Antibody Fv designs against cytochrome c6

A lysine in a surface loop of bacterial cytochrome c6, flanked by a glycine and a methionine, stands out at this site, with a proline close by and helical stretches bearing alanines and methionines alongside. Every structure here is a computer model, and every effect on binding is predicted from those models rather than measured.

Target sequence: MNRMIRIGVAATLALSASVAMAQAGADTYKSKCAMCHGADGLAQTGAGKAMKVPSVKDFKPGDDLIAITTDGKGKMPSYKGKLTDPQIKEVVSYLKSLGK

Starting Fv: VH: QVQLQESGPGLVAPSQSLSITCTVSGFSLTSYDVNWVRQPPGKGLEWLGMIEYEGDTYYNSALKSRLSISKDNSKSQVFLKMNSLHTDDTARYYCARSGNGGIDYWGQGTTLTVSS VL: DIVLTQSPASLSASVGETVTITCRASGNVYVFLAWYQQKQGKSPQLLVYYAKNLADGVPSRFSGSGSGTQYSLKINSLQPDDFGSYYCQHSTFDTSTFGGGTKLEIK

In silico complex, binder last:
Amino acid sequence: MNRMIRIGVAATLALSASVAMAQAGADTYKSKCAMCHGADGLAQTGAGKAMKVPSVKDFKPGDDLIAITTDGKGKMPSYKGKLTDPQIKEVVSYLKSLGK
Amino acid sequence: QVQLQESGPGLVAPSQSLSITCTVSGFSLTSYDVNWVRQPPGKGLEWLGMIEYEGDTYYNSALKSRLSISKDNSKSQVFLKMNSLHTDDTARYYCARSGNGGIDYWGQGTTLTVSS
Amino acid sequence: DIVLTQSPASLSASVGETVTITCRASGNVYVFLAWYQQKQGKSPQLLVYYAKNLADGVPSRFSGSGSGTQYSLKINSLQPDDFGSYYCQHSTFDTSTFGGGTKLEIK
């Protein structure tokens, strides 16, 4: 009983933290990224087409998405100083999930 | 620190060609697009074209037939060539880096005078 | 090509006043509009990108707004250092153009 309760409480807290992290990534994506990348990551917005933003499904293998988001590349702006390192990790993780 | 420096001939006769070199430092040409912009004396800014970090080029449609932009990533250099010069091409010529949704770093520019 | 029409072409104002400069695009630029300040004899400097975001080091008395085809730059409480020329610029569909400029002069 006590070990199952401790295990259950620890598992609940771990799941709650994972859900909060995923929601933070989704919120940051909606506010900072979706205009260009689209809500679905497919970049079919007017803005996405105007800037030739690639679909998440067409990202180059080996691209460091955290580094690109942090430092910028080409038309992708730098978020250094605009988003924290945890926020960048959260939004990149969320974006990758859209490409599954 | 990001810097761009233009180097050009200063004075050129009409009908000749212009070649300007932009030498950059503090960033990689494999990560940033570079623009060319000119400004005639006492007049506004005119976008000439750009070279993307991937290497594709785009030009002001009114000038496209006379312009060529290229780069050498290993030398950190971007090149502007303009053919068939007219006296109306007299201007200050800038190279400038695109970043963060705009042109965030500019060279000081080099003056071209087209005169007989 | 998208043409940017800036208004006014010149503007006189006093220190402490608030001014607004407009930029109208002949087609939708999807907030990919930037504002630049150019002081006499100097290279242009980025003020605003993506229509409303201040570039690093730009004072908060500058603000950009707009979407689609209509954009504005507002300068609250003008300072002596704010006098000079202002340009809007779009970058969409592999092209870019500048507006004709606005010269802001001390009254």

Residues are numbered sequentially along each chain. Antibody residues are marked heavy-chain or light-chain, and unmarked residues belong to the target. That lysine is Lys75. Each design alters the template, meaning the best Fv so far, and is compared with it.

Design 1 is heavy-chain Y53Q + Y58K, both in CDR-H2. Heavy-chain Tyr53 lies against Lys73 and Gly74, and heavy-chain Tyr58 hydrogen-bonds to Lys52. Predicted affinity is severely compromised. No reliable pose emerges. Losing a ring and placing a positive charge near Lys52 could each contribute.

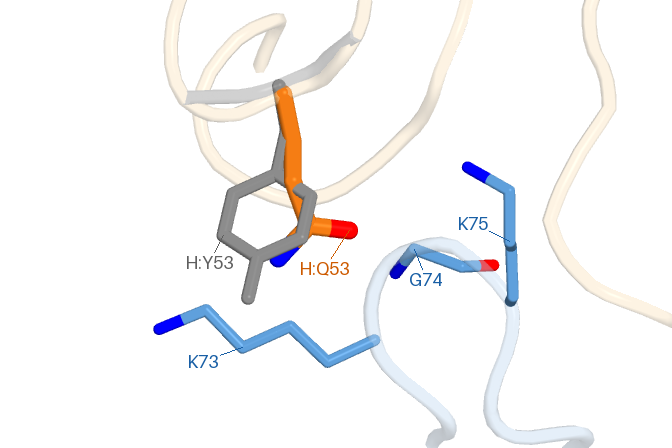
Heavy-chain Y53Q, overlaid on the earlier pose beside Lys73, Gly74 and Lys75, with the old side chain gray, the new one orange and the target blue. The close-ups each come from a single predicted structure, whose polar contacts are dashed; the description keeps to bonds found in a majority of the models.

Design 2 is heavy-chain Y32H + Y53F. In CDR-H1, heavy-chain Tyr32 hydrogen-bonds to the Asp71 backbone, while heavy-chain Tyr53 covers Lys73 and Gly74. Judged against the template, the pair confers little change in predicted binding. The histidine only grazes Gly74, and the phenylalanine keeps the old packing. Neither the Asp71 bond nor the hydroxyl at heavy-chain 53 seems essential. The template stays.

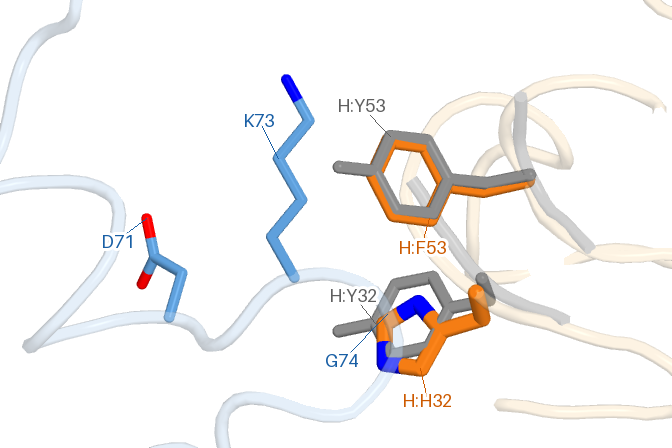
Heavy-chain Y32H + Y53F near Asp71, Lys73 and Gly74.

Design 3 is heavy-chain D33L + E52Q. Both original acids form salt bridges with Lys75, and heavy-chain Glu52 also pairs with Lys52. This variant is predicted to be far less able to bind. The model cannot place it with confidence, plausibly because Lys75 is left without either countercharge.

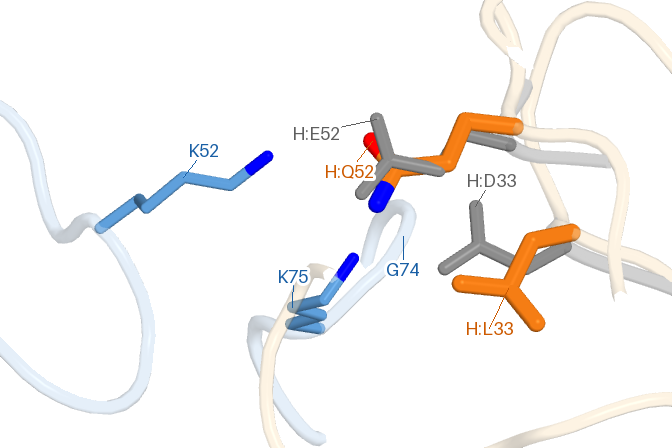
Heavy-chain D33L + E52Q, overlaid on the earlier pose near Lys52, Gly74 and Lys75.

Design 4 is light-chain T92D, in CDR-L3, where the threonine rests against Ala50. With T92D in place, the binder outperforms the template in the prediction. The aspartate only brushes Ala50, Met51 and Lys75. Its neighbour, light-chain Phe93, trades packing against Ala50 for Met51 and Lys52 and gains a backbone hydrogen bond to Lys75. Heavy-chain Glu52 and Tyr58 lose their bonds to Lys52. The benefit may come from this resettling and from extra negative charge near the lysines. This becomes the template.

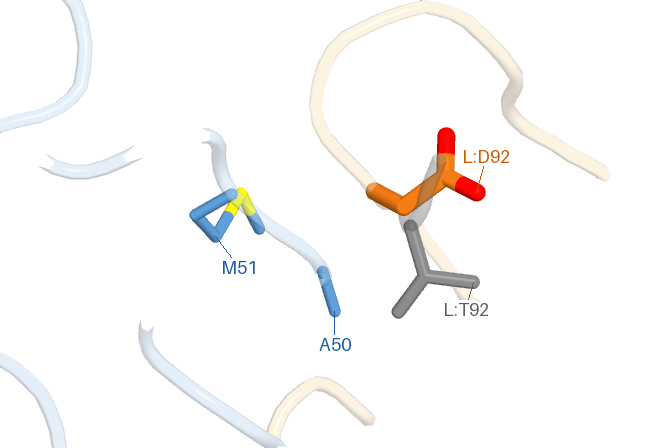
Light-chain T92D beside Ala50 and Met51.

Design 5 is light-chain F32Y + Y49Q. Light-chain Phe32, in CDR-L1, nestles against Cys36, Ala47 and Met51, and the framework residue light-chain Tyr49 grazes Lys82. In the presence of both changes, modelled binding appears greatly diminished. The new tyrosine hydrogen-bonds to the Ala47 backbone but leaves Cys36, the glutamine makes no lasting contact, and light-chain Phe93 loses its hold on Lys75. The added hydroxyl may shift the ring on this nonpolar patch, though either change could be responsible.

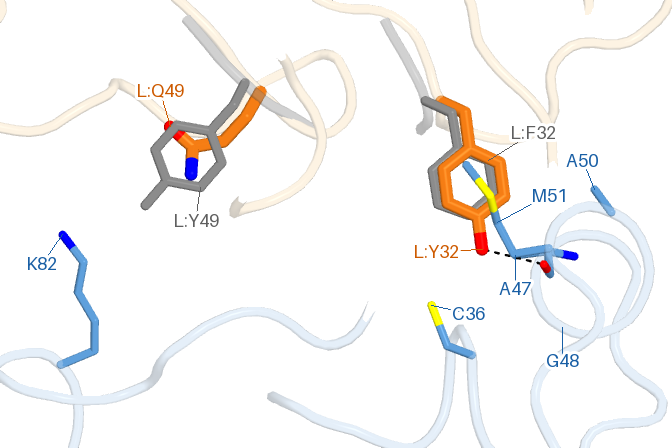
Light-chain F32Y + Y49Q with Cys36, Ala47, Met51 and Lys82.

Design 6 joins heavy-chain Y53E, replacing the ring over Lys73 and Gly74, with light-chain Y49Q at the fringe near Lys82. After these changes, the binder is expected to bind much more loosely. No dependable pose is found. An acid near Lys73 apparently cannot make up for the two lost tyrosines.

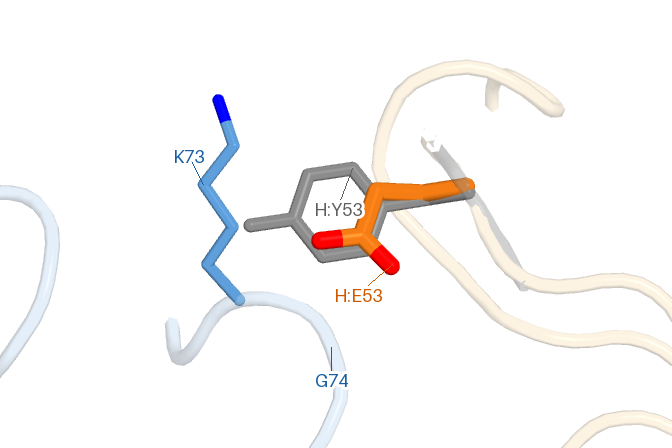
Heavy-chain Y53E, overlaid on the earlier pose beside Lys73 and Gly74.

Design 7 is heavy-chain Y53R alone, again at the ring covering Lys73 and Gly74. Computed affinity is badly compromised, and the pose is uncertain. This single change shows that the position matters in its own right. Glycine has no side chain, so a flat ring can lie close against its backbone. A flexible arginine probably does this poorly, and it brings positive charge to a lysine-rich loop.

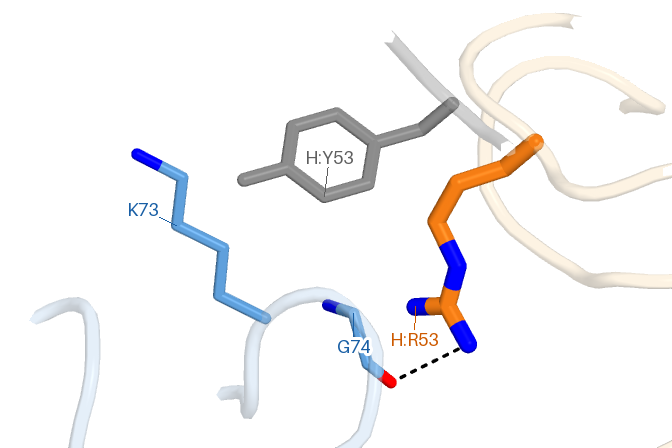
Heavy-chain Y53R beside Lys73 and Gly74.

Design 8 is heavy-chain Y53A + light-chain F93Y. The old tyrosine covers Lys73 and Gly74. The old phenylalanine touches Met51, Lys52 and Lys75, and its backbone hydrogen-bonds to Ala50 and Lys75. Against the template, the pair confers greatly diminished predicted binding. The alanine falls out of contact, and the new tyrosine keeps Ala50, Met51 and Lys52 but loses Lys75, whose backbone now bonds to light-chain Tyr50. Both losses may count.

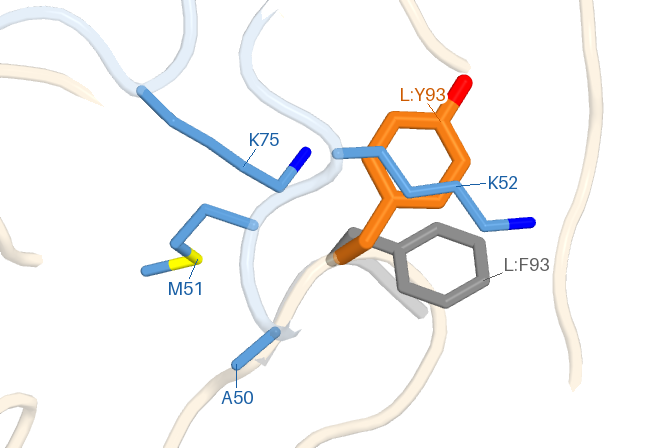
Light-chain F93Y among Ala50, Met51, Lys52 and Lys75.

Design 9 is heavy-chain G101L, at a CDR-H3 glycine with no persistent target contact. The variant is predicted to be much less able to bind. It yields no trustworthy pose, so contacts offer no explanation. The loop may need glycine's small size or backbone freedom here.

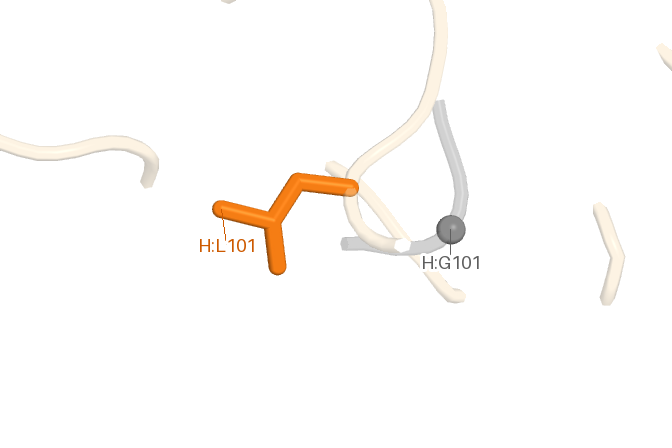
Heavy-chain G101L, with no target residue close enough to draw.

Design 10 is heavy-chain E52D + Y53Q. The glutamate pairs with Lys75, and the tyrosine lies over Lys73 and Gly74. With both changes in place, the modelled binder underperforms the template by a wide margin. Its placement is unresolved. Aspartate keeps the charge with a shorter reach, but the missing ring could be enough to explain the result.

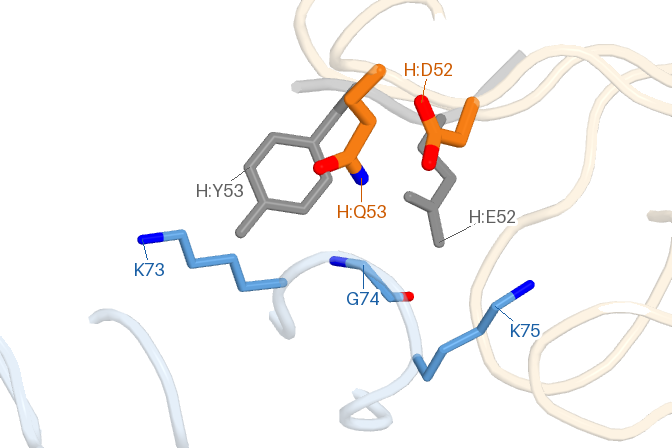
Heavy-chain E52D + Y53Q near Lys73, Gly74 and Lys75.

Design 11 is heavy-chain S98L + light-chain F93A. The CDR-H3 serine makes no lasting target contact. The phenylalanine meets Met51, Lys52 and Lys75, with backbone bonds to Ala50 and Lys75. In the presence of the pair, predicted binding appears enhanced. The leucine brushes Gly74 and Lys75, and the alanine retains both backbone bonds and the packing against Met51 and Lys52. Heavy-chain Met50 now meets Lys75, heavy-chain Asn100 meets Pro77, and light-chain Asp94 regains a starting salt bridge with Lys52. A snugger fit around Lys75 is plausible, though the credit cannot be divided. Both changes enter the template.

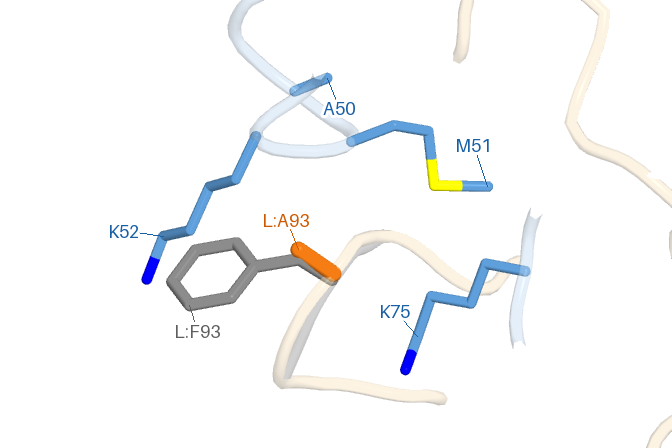
Light-chain F93A among Ala50, Met51, Lys52 and Lys75.

Design 12 is heavy-chain D33Q, at an aspartate paired with Lys75. After D33Q, the binder is predicted to bind far more loosely. The glutamine still hydrogen-bonds to Lys75, but heavy-chain Met50 and light-chain Ala93 lose that lysine, and a new salt bridge from heavy-chain Glu54 to Lys60 does not compensate. A neutral hydrogen bond seems a poor substitute for charge here.

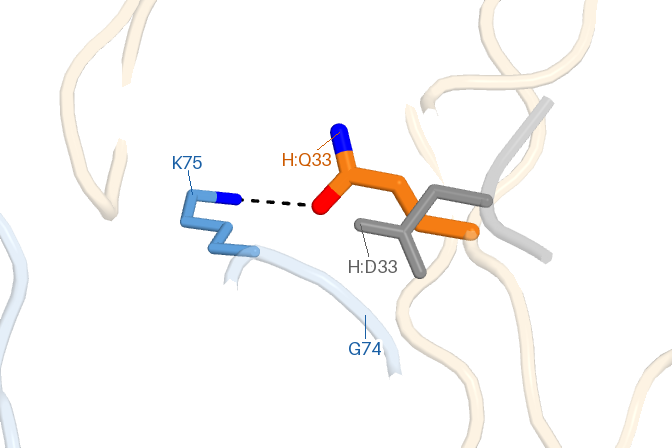
Heavy-chain D33Q beside Gly74 and Lys75.

Design 13 is heavy-chain Y53Q + light-chain S91L. The tyrosine covers Lys73 and Gly74, and the CDR-L3 serine just reaches Met51. Predicted affinity is heavily compromised. Both new side chains only skim those same partners. Heavy-chain Ser31 loses its backbone bond to Gly74, and heavy-chain Met50 and light-chain Ala93 lose Lys75, although light-chain Tyr50 gains a bond to its backbone. The ring may help seat the whole target loop, but the leucine's share is unknown.

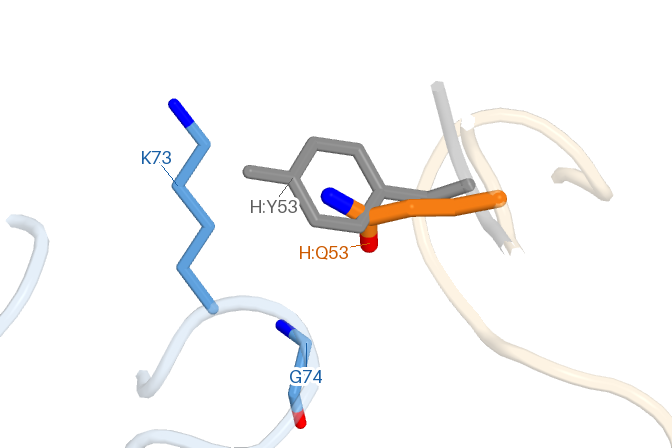
Heavy-chain Y53Q beside Lys73 and Gly74.

Design 14 is heavy-chain G99H, at a CDR-H3 glycine in slight contact with Gly74. Judged against the template, it confers essentially no change in computed binding. The histidine lightly touches Asp71 and Ser78, suggesting there is room but little to gain. It is not carried forward.

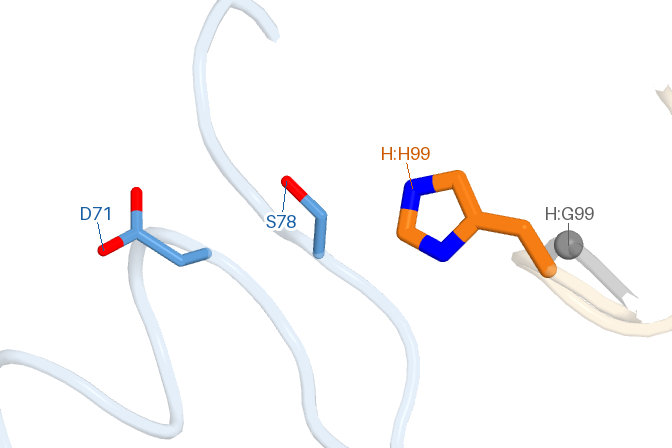
Heavy-chain G99H near Asp71 and Ser78.

Design 15 is heavy-chain G99T + N100W. The glycine grazes Gly74, while the asparagine rests against Pro77 and hydrogen-bonds to the Ser78 backbone. The variant is expected to be far less able to bind. The threonine still just reaches Gly74. The tryptophan moves to Met51 and Lys75, bonding to the latter's backbone, and heavy-chain Tyr32 bonds to Asp71. Giving up Pro77 and Ser78 may outweigh these contacts, or the branched threonine may strain the loop.

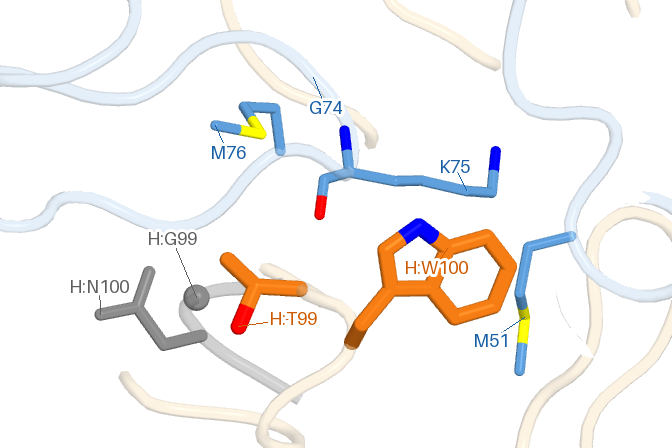
Heavy-chain G99T + N100W near Met51, Gly74, Lys75 and Met76, with the old binder overlaid on the new pose.

Design 16 is light-chain A93T. The alanine touches Met51 and Lys52, and its backbone bonds to Ala50 and Lys75. With A93T in place, the binder falls far below the template in the prediction. The threonine contacts Met51, Lys52 and Lys75, but both backbone bonds vanish. Heavy-chain Met50 loses Lys75 and heavy-chain Asn100 loses Pro77, while light-chain Tyr50 picks up the Lys75 backbone. Since the larger phenylalanine can keep both bonds, branching next to the backbone is a likelier cause than size.

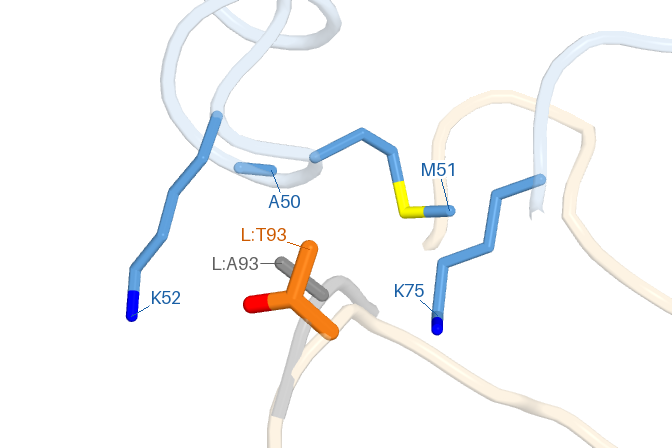
Light-chain A93T among Ala50, Met51, Lys52 and Lys75.

Design 17 is heavy-chain T57A + N100D. The CDR-H2 threonine has no regular target contact, and the asparagine engages Pro77 and the Ser78 backbone. In the presence of both changes, modelled binding appears enhanced. The alanine stays clear of the target and the aspartate repeats the asparagine's contacts, so these do not explain the gain. Negative charge may suit the surroundings, which include Lys82, but neither change is tested alone. Both pass into the template.

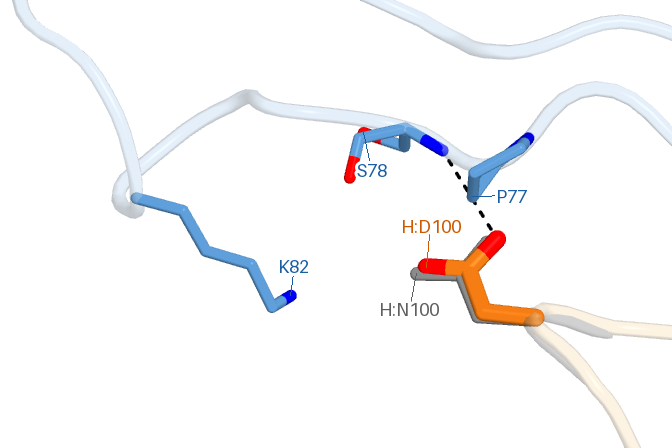
Heavy-chain N100D with Pro77, Ser78 and Lys82.

Design 18 is light-chain Y30H + F32Y, both in CDR-L1. Light-chain Tyr30 spans Gly46, Ala47 and Ala50, and light-chain Phe32 meets Cys36, Ala47 and Met51. After these changes, the binder is predicted to bind more loosely. The histidine no longer reaches Ala50. The new tyrosine keeps the old contacts, adds Ala50 and hydrogen-bonds to the Ala47 backbone. More polar rings may suit this helical surface less well, though the two effects cannot be separated.

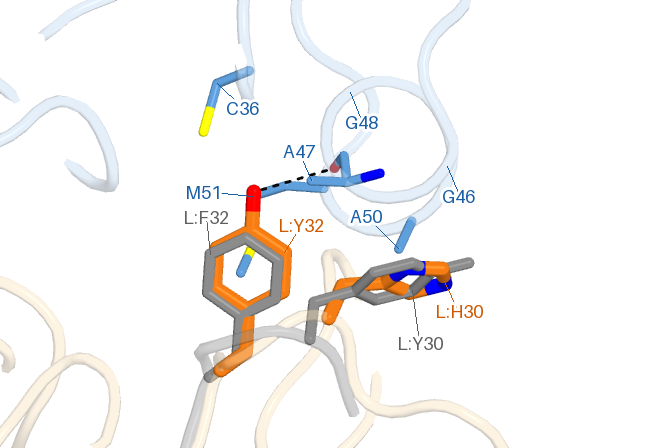
Light-chain Y30H + F32Y against Cys36, Gly46, Ala47, Ala50 and Met51.

The best overall is design 17, carrying heavy-chain T57A + S98L + N100D and light-chain T92D + F93A. It is predicted to bind far better than the starting Fv, with a confidently modelled interface.

Final Fv: VH: QVQLQESGPGLVAPSQSLSITCTVSGFSLTSYDVNWVRQPPGKGLEWLGMIEYEGDAYYNSALKSRLSISKDNSKSQVFLKMNSLHTDDTARYYCARLGDGGIDYWGQGTTLTVSS VL: DIVLTQSPASLSASVGETVTITCRASGNVYVFLAWYQQKQGKSPQLLVYYAKNLADGVPSRFSGSGSGTQYSLKINSLQPDDFGSYYCQHSDADTSTFGGGTKLEIK

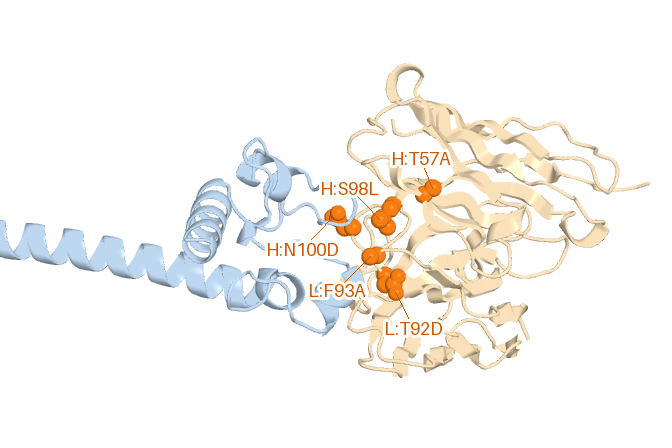
The final complex, with the target pale blue, the binder pale orange and the side chains that differ from the start as orange spheres.

The predictions favor a binder built around Lys75. Heavy-chain Asp33 and Glu52 supply negative charge, with the clearest evidence for Asp33, while heavy-chain Met50 and Leu98 give it nonpolar company. Lys73 and Gly74 want an aromatic ring at heavy-chain 53, either tyrosine or phenylalanine, alongside the backbone bond from heavy-chain Ser31. Pro77 and Ser78 suit a compact polar residue at heavy-chain 100, aspartate in the best design, with light-chain Tyr50 also against the proline.

On the helical side, the predictions favor keeping light-chain Tyr30, Val31 and Phe32 over Met35, Cys36 and the surface from Gly46 to Met51. In CDR-L3 they favor acids at light-chain 92 and 94, the latter pairing with Lys52, and between them a residue such as alanine that preserves the backbone bonds to Ala50 and Lys75. They argue against neutralizing the acids around Lys75, removing the ring at heavy-chain 53, putting threonine at light-chain 93 or adding bulk at heavy-chain 101. Tryptophan at heavy-chain 100 and more polar CDR-L1 rings also look unpromising, though these appear only alongside other changes.